# Minibinder mutants against a Streptococcus DUF5085 protein

The target is a DUF5085 domain-containing protein from Streptococcus.

Target sequence: MISYNQSIHEMNVVSCLYQVNLSDLSVAFNDFITNITSAGYTIAGQLFYSINSDLNQTENMIVELFVPIEEDTCKLDDRFVFRTYFQLTDLMATRANGDTERDFSEAIQILINEIVDKNLTVKTPTFYKVYLTDNGDTFTDIMIGVRG

Starting binder: SFDIDRFKEELRKEFSPPQMILFIYILARFQKSGGQEFADAMLRLLRKLPDPEYAERFERDYIAAR

Predicted complex (target, then binder):
């Protein structure tokens, strides 16, 4: 199932680019969060990330990690970008129904097929946001900006 | 007495990447406040693992030790 006209709206977002294999994504997030919290900043919202390299690439990926913080300034080294407002609109979204690489690949293929079938123009990298439900299941929303 | 760093290291092999991201988030957002919200979120995640030992250790060594 694909949803159109989705958006990401967050305030006070810190981000950082990493080059990692998919298997090391959690290590990158741990480093990212540790740098932010050790500098005295307070996490205010859900982590999310984008994959800025090819969608079928699992080695040597370029990823950008994002997290909202409570503070309205952020003084970290030059690797970190701070935006007082982060907004993406016109996102096409699908949900990965599980947390394996196959589940993610199937969801990505759904998005790719829709882009080809509708001759859409891609405007953004692919964004990922992970949810934990009340019963402990995990879901990942996979979103991409399109025009078209 | 609960060694969160050691726990993280063990869980790297057990959690999927999305589960591990959620684990990092739960720690970063809720651990300082502690209490029921932290414990509930942590147990919801840990109880999805096939091996019940991890949730049992958290209950025994963190929750019961408070």
């Amino acid at each position: 199932m694909i949803s159109y006209n989705q958006s990401i709206h967050e305030m006070n977002v810190v981000s950082c680019l990493y080059q990692v294999n998919l298997s090391d994504l959690s290590v990158a997030f741990n480093d990212f969060i540790t740098n932010i919290t050790s500098a005295g900043y307070t996490i205010a919202g859900q982590l999310f990330y984008s994959i800025n390299s090819d969608l079928n690439q699992t080695e040597n990926m370029i990823v950008e990690l994002f997290v909202p913080i409570e503070e309205d300034t952020c003084k970290l080294d030059d690797r970190f970008v701070f935006r007082t407002y982060f907004q993406l609109t016109d996102l096409m979204a699908t949900r990965a129904n599980g947390d394996t690489e196959r589940d993610f690949s199937e969801a990505i293929q759904i998005l790719i097929n829709e882009i080809v079938d509708k001759n859409l123009t891609v405007k953004t990298p692919t964004f990922y946001k992970v949810y934990l439900t009340d019963n402990g299941d995990t879901f990942t929303d996979i979103m991409i900006g399109v025009r078209g | 007495s609960f060694d969160i760093d050691r726990f993280k290291e063990e869980l790297r092999k057990e959690f999927s990447p999305p589960q591990m991201i959620l684990f990092i988030y739960i720690l970063a957002r809720f651990q300082k406040s502690g209490g029921q919200e932290f414990a509930d979120a942590m147990l919801r995640l840990l109880r999805k693992l096939p091996d019940p030992e991890y949730a049992e250790r958290f209950e025994r060594d963190y929750i019961a030790a408070r």

None of these binders has been made or tested, so all structures and outcomes are computed predictions.

## Mutant 1

Q: Binder K48, in helix 3, lies against target G136 and D137 and forms a salt bridge with D137. Does K48->R make this a better binder?

A: No, it is predicted to be far worse. Arginine forms salt bridges with target D99 and D137 but loses lysine's packing, so close fit may matter more here than extra charge pairing. The starting design remains the running best.

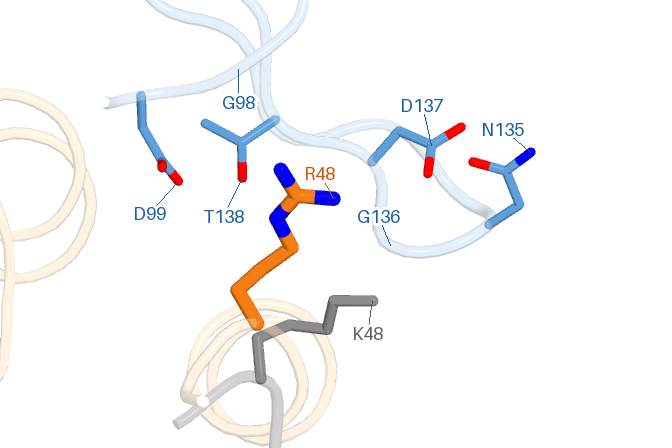
K48->R near target D99, G136 and D137, with the old side chain gray, the new one orange and target residues blue. Here and below, any dashes link polar atoms that lie close in one sampled model; a bond that most other predictions lack is treated as absent in the text.

## Mutant 2

Q: Binder P17, in helix 2, has no steady target contact. How would you rate P17->L?

A: Beneficial, the prediction says. Leucine rests against target L25 and S26, while binder I21 trades target L25 for Y49. The larger hydrophobic side chain probably covers surface that proline cannot reach. This becomes the running best.

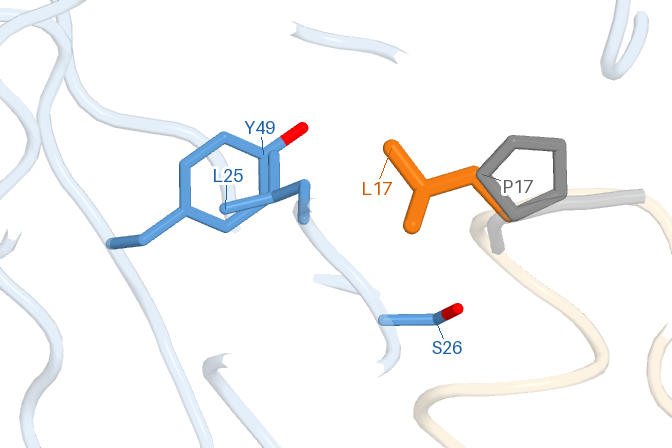
P17->L with target L25, S26 and Y49.

## Mutant 3

Q: Binder P18, in helix 2, nestles against target D99, F104 and V130. What's the verdict on P18->L?

A: Unfavourable, with weaker predicted binding. Leucine keeps target D99 and V130 but exchanges F104 for T138, and binder S16 and I21 lose some packing. Proline's compact ring may seat this end of the helix better, and it stays.

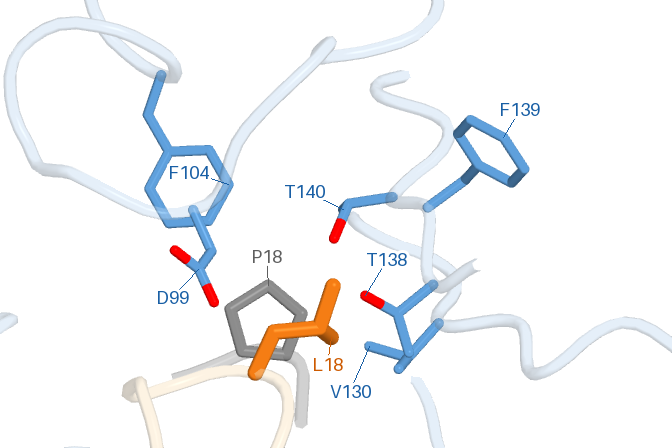
P18->L with target D99, F104, V130 and T138.

## Mutant 4

Q: Binder Q19, in helix 2, only grazes target D99 and T138. What happens to binding when the binder carries Q19->H?

A: Binding is expected to deteriorate. Histidine contacts both residues and hydrogen-bonds to D99, so the contacts do not explain the loss. A rigid ring may suit this spot less than a flexible chain. Q19 is kept.

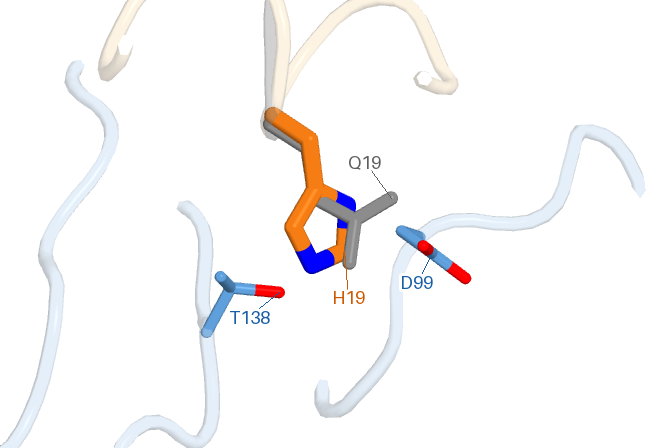
Q19->H with target D99 and T138.

## Mutant 5

Q: Binder I26, in helix 2, just brushes target L132. What happens to binding if we go with I26->R?

A: It is predicted to improve. Arginine also hardly touches L132, but binder L45 now packs against that target residue, and binder R44 gains a hydrogen bond to the target D134 backbone. The benefit may be indirect, through the seating of helix 3. The running best now carries P17->L/I26->R.

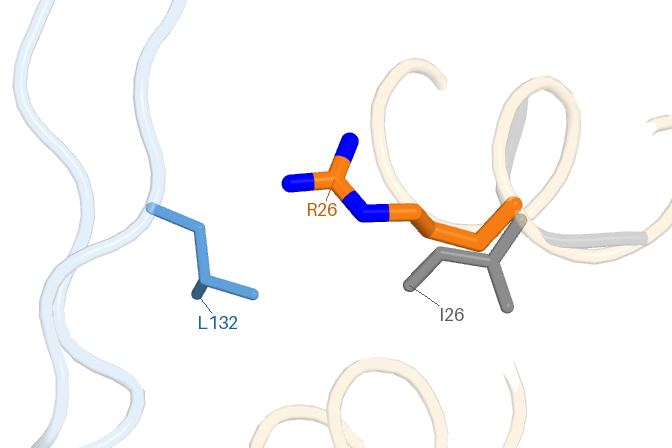
I26->R beside target L132.

## Mutant 6

Q: Binder Q19 still makes only glancing contact with target D99 and T138. What consequence does Q19->R have for binding?

A: Essentially none in the prediction. Arginine forms a salt bridge with target D99, hydrogen-bonds to the G136 backbone and leans on T138. The cost of ordering and desolvating a long, charged side chain may cancel these gains. Q19 stays.

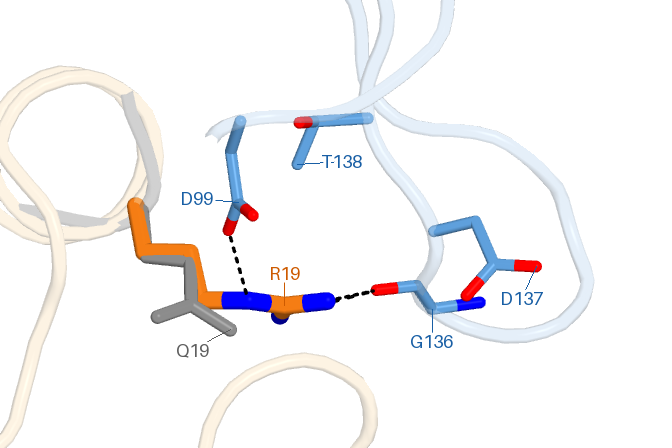
Q19->R with target D99, G136 and T138.

## Mutant 7

Q: Binder Y25, in helix 2, lies along target I43, G45, Q46 and L47. Does Y25->Q make this a better binder?

A: No, predicted binding is about the same. Glutamine loses target I43 but still packs against Q46 and L47, and it hydrogen-bonds to Q46 and the backbones of G45 and L47. These polar bonds may offset the lost aromatic surface. Y25 is retained.

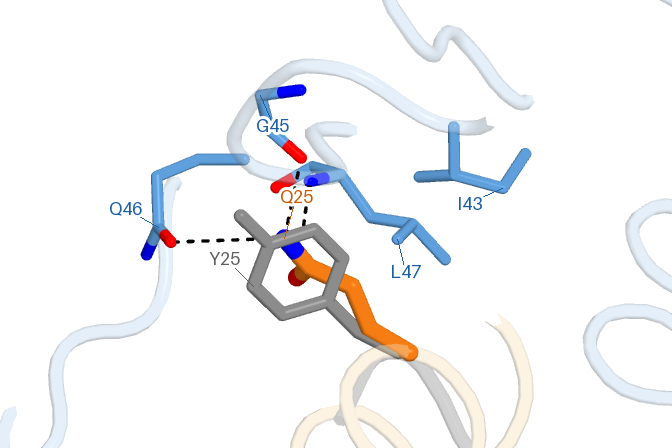
Y25->Q with target I43, G45, Q46 and L47.

## Mutant 8

Q: Binder A28, in helix 2, lightly touches target I33, T37 and I43. How would you rate A28->M?

A: Harmful, with a large predicted loss. Methionine packs only against target I33. There may be too little room for a long side chain where the two helices approach each other. Alanine stays.

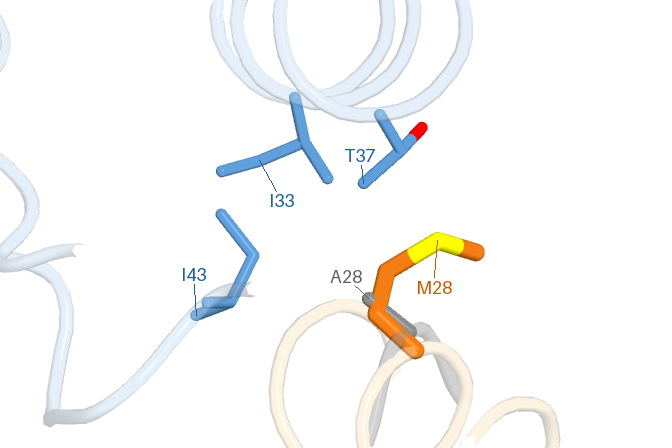
A28->M with target I33, T37 and I43.

## Mutant 9

Q: Binder R44, in helix 3, rests on target D134 and hydrogen-bonds to its backbone. What's the verdict on R44->N?

A: Neutral, with predicted binding roughly unchanged. Asparagine keeps the backbone bond without the packing, while other contacts come and go across the interface. Arginine's length and charge seem dispensable here, but the mutation is not carried forward.

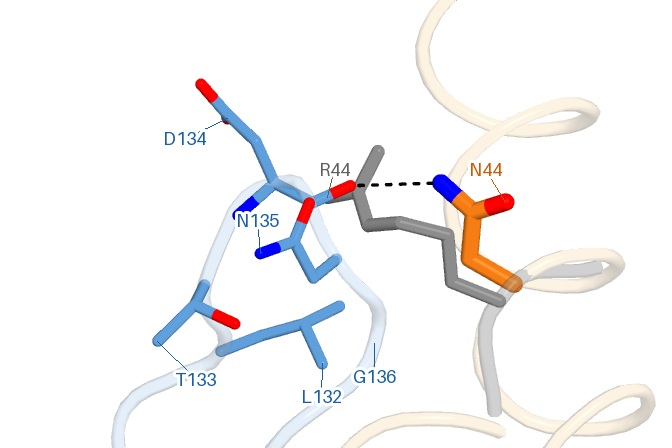
R44->N beside target L132 through G136.

## Mutant 10

Q: Binder S16, in the loop before helix 2, touches target D99 and hydrogen-bonds to it. What happens to binding when the binder carries S16->N?

A: Binding is expected to stay level. Asparagine preserves both interactions, suggesting that another small hydrogen-bond donor can do serine's job. The running best keeps S16.

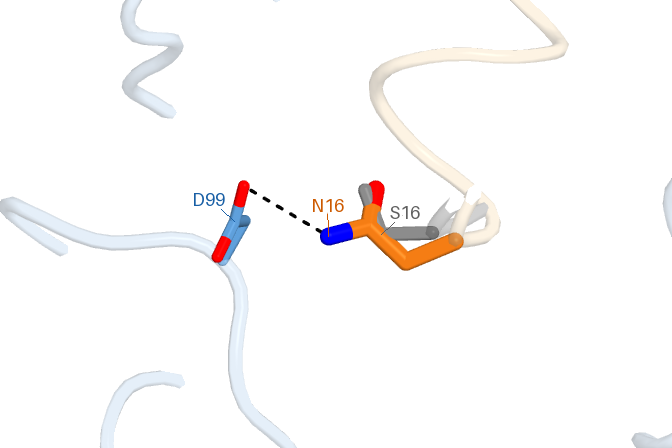
S16->N beside target D99.

## Mutant 11

Q: In helix 2, binder I24 packs against target F29, N30 and I33, while binder R26 skims target L132. What happens to binding if we go with I24->Q/R26->Y?

A: Predicted binding improves. Glutamine keeps only target N30 as a packing partner but hydrogen-bonds to the target S26 backbone. Tyrosine still scarcely reaches L132. Binder R12 and Y25 gain bonds to the backbones of target S26 and G45, respectively, and binder A28 settles against target I43, though some packing is lost elsewhere. The added hydrogen bonds may explain the gain, but neither mutation can be credited alone. Both join P17->L in the running best.

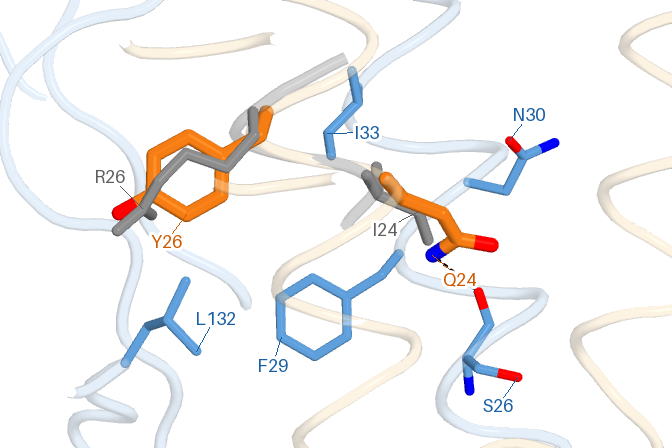
I24->Q/R26->Y with target S26, F29, N30, I33 and L132.

## Mutant 12

Q: Binder I4, in helix 1, makes no lasting target contact. What consequence does I4->V have for binding?

A: None to speak of is predicted. Valine also stays off the target, and so small a trim probably leaves the interface undisturbed. I4 is kept.

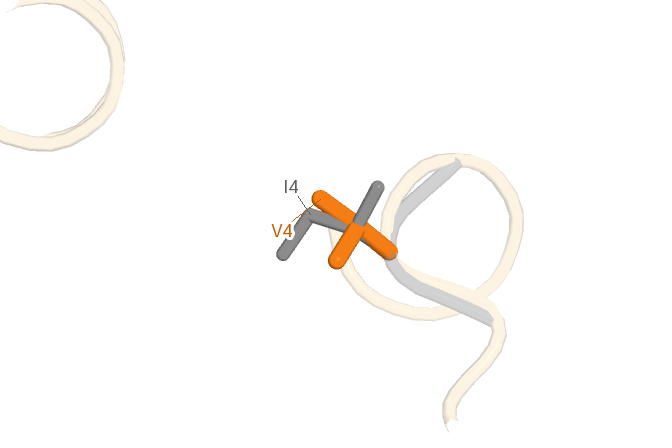
I4->V, with no target residue close enough to be drawn.

## Mutant 13

Q: Binder S16 still sits against target D99 and hydrogen-bonds to it. Does S16->F make this a better binder?

A: No, a much worse one is predicted. Phenylalanine contacts target D99 and T100 but loses the hydrogen bond. Binder Q19 picks up a bond to D99, yet binder R12 and Y25 lose theirs to the backbones of target S26 and G45. A bulky, nonpolar ring probably suits this acidic site poorly and shifts the binder. Serine stays.

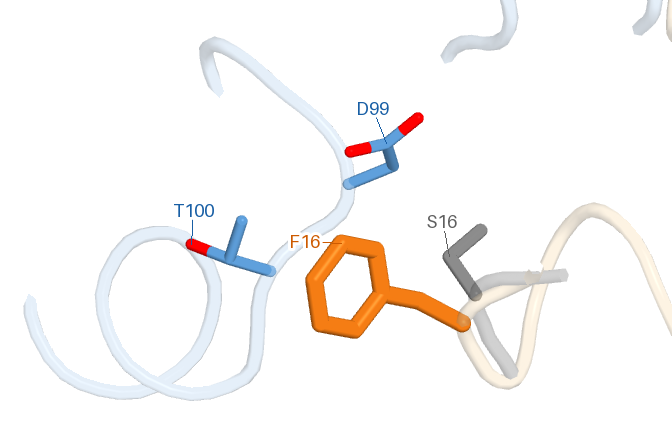
S16->F with target D99 and T100.

## Mutant 14

Q: Binder R29, in helix 2, leans on target I43. How would you rate R29->W?

A: Harmful, by the prediction. Tryptophan covers target I43 and A44, and binder Y25 gains packing, but binder A28 loses its contact with I43. The large ring may hinder that close approach. R29 remains.

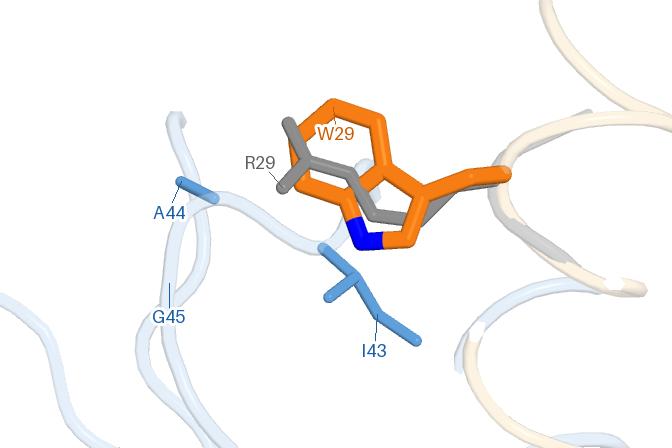
R29->W with target I43, A44 and G45.

## Mutant 15

Q: Binder P18 now contacts target D99, F104 and T138, and binder R29 contacts target I43. What's the verdict on P18->I/R29->M?

A: Unfavourable, with weaker modelled binding. Isoleucine keeps proline's partners and adds target V130, while methionine keeps I43. Binder L17 and I21 gain packing, but binder R12 loses its bond to the target S26 backbone and binder A28 loses target I43. Removing proline may be costly, as with P18->L, though the two mutations cannot be separated here. Neither is kept.

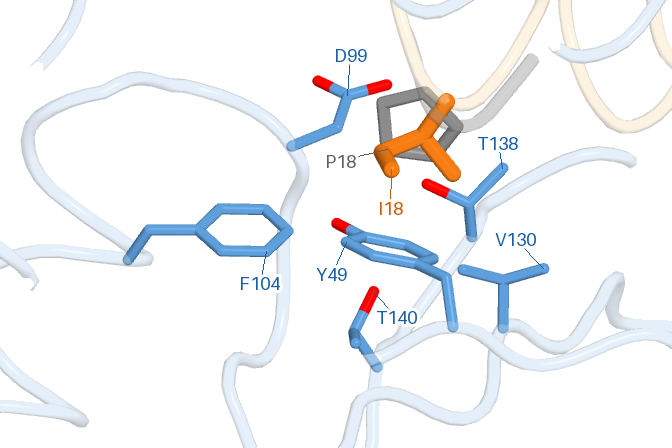
P18->I with target D99, F104, V130 and T138.

## Mutant 16

Q: Binder Y25 now packs against target I43 and L47 and hydrogen-bonds to the backbones of A44 and G45. What happens to binding when the binder carries Y25->I?

A: Binding is predicted to weaken. Isoleucine touches target I33, I43 and L47, but its side chain cannot hydrogen-bond, and binder A28 loses I43. Since glutamine is tolerated in an earlier background, a polar group reaching the target backbone probably matters more than an aromatic ring. Y25 stays.

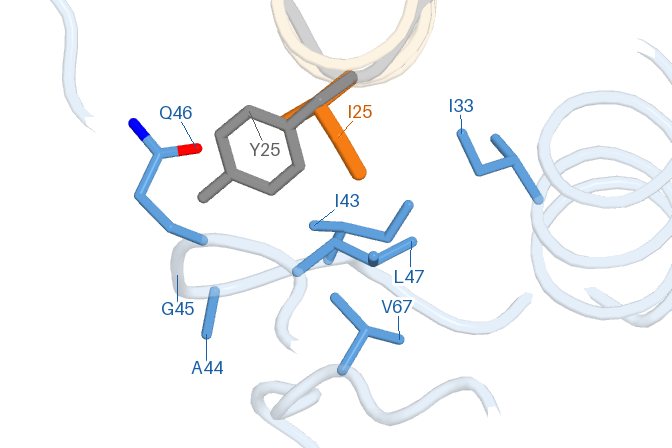
Y25->I with target I33, I43, A44, G45 and L47.

## The overall best

The best design is mutant 11, which carries P17->L/I24->Q/I26->Y relative to the start and is predicted to bind far better.

Final binder: SFDIDRFKEELRKEFSLPQMILFQYYLARFQKSGGQEFADAMLRLLRKLPDPEYAERFERDYIAAR

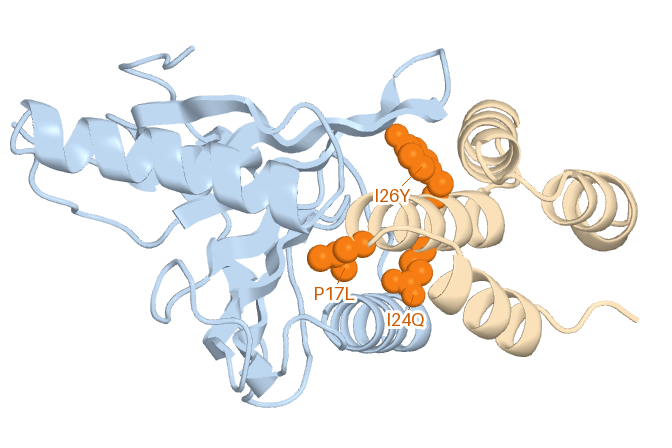
The whole final complex, with the target pale blue, the binder pale orange and side chains that differ from the start as orange spheres.

## What this target wants

Binder helix 2 carries most of the modelled interface. The predictions favor leucine at binder position 17 against target L25 and S26, and proline at 18 against target D99 and F104. Binder I21 and L22, which are never varied, add hydrophobic contact with target F29 and with V130 and L132, respectively.

Around this packing, the predictions favor hydrogen bonding: a small polar residue at binder position 16 for target D99, and tyrosine or glutamine at 25 for the target loop around G45. They also favor binder Q24 and Y26 as a pair. In helix 3, lysine is preferred at 48 beside target D137, while 44 accepts arginine or asparagine.

In the binder, the predictions argue against phenylalanine at 16, replacing proline at 18, histidine at 19, isoleucine at 25, methionine at 28, tryptophan at 29 and arginine at 48. Several of these add contacts yet fare worse, so fit appears to count for more than extra bulk.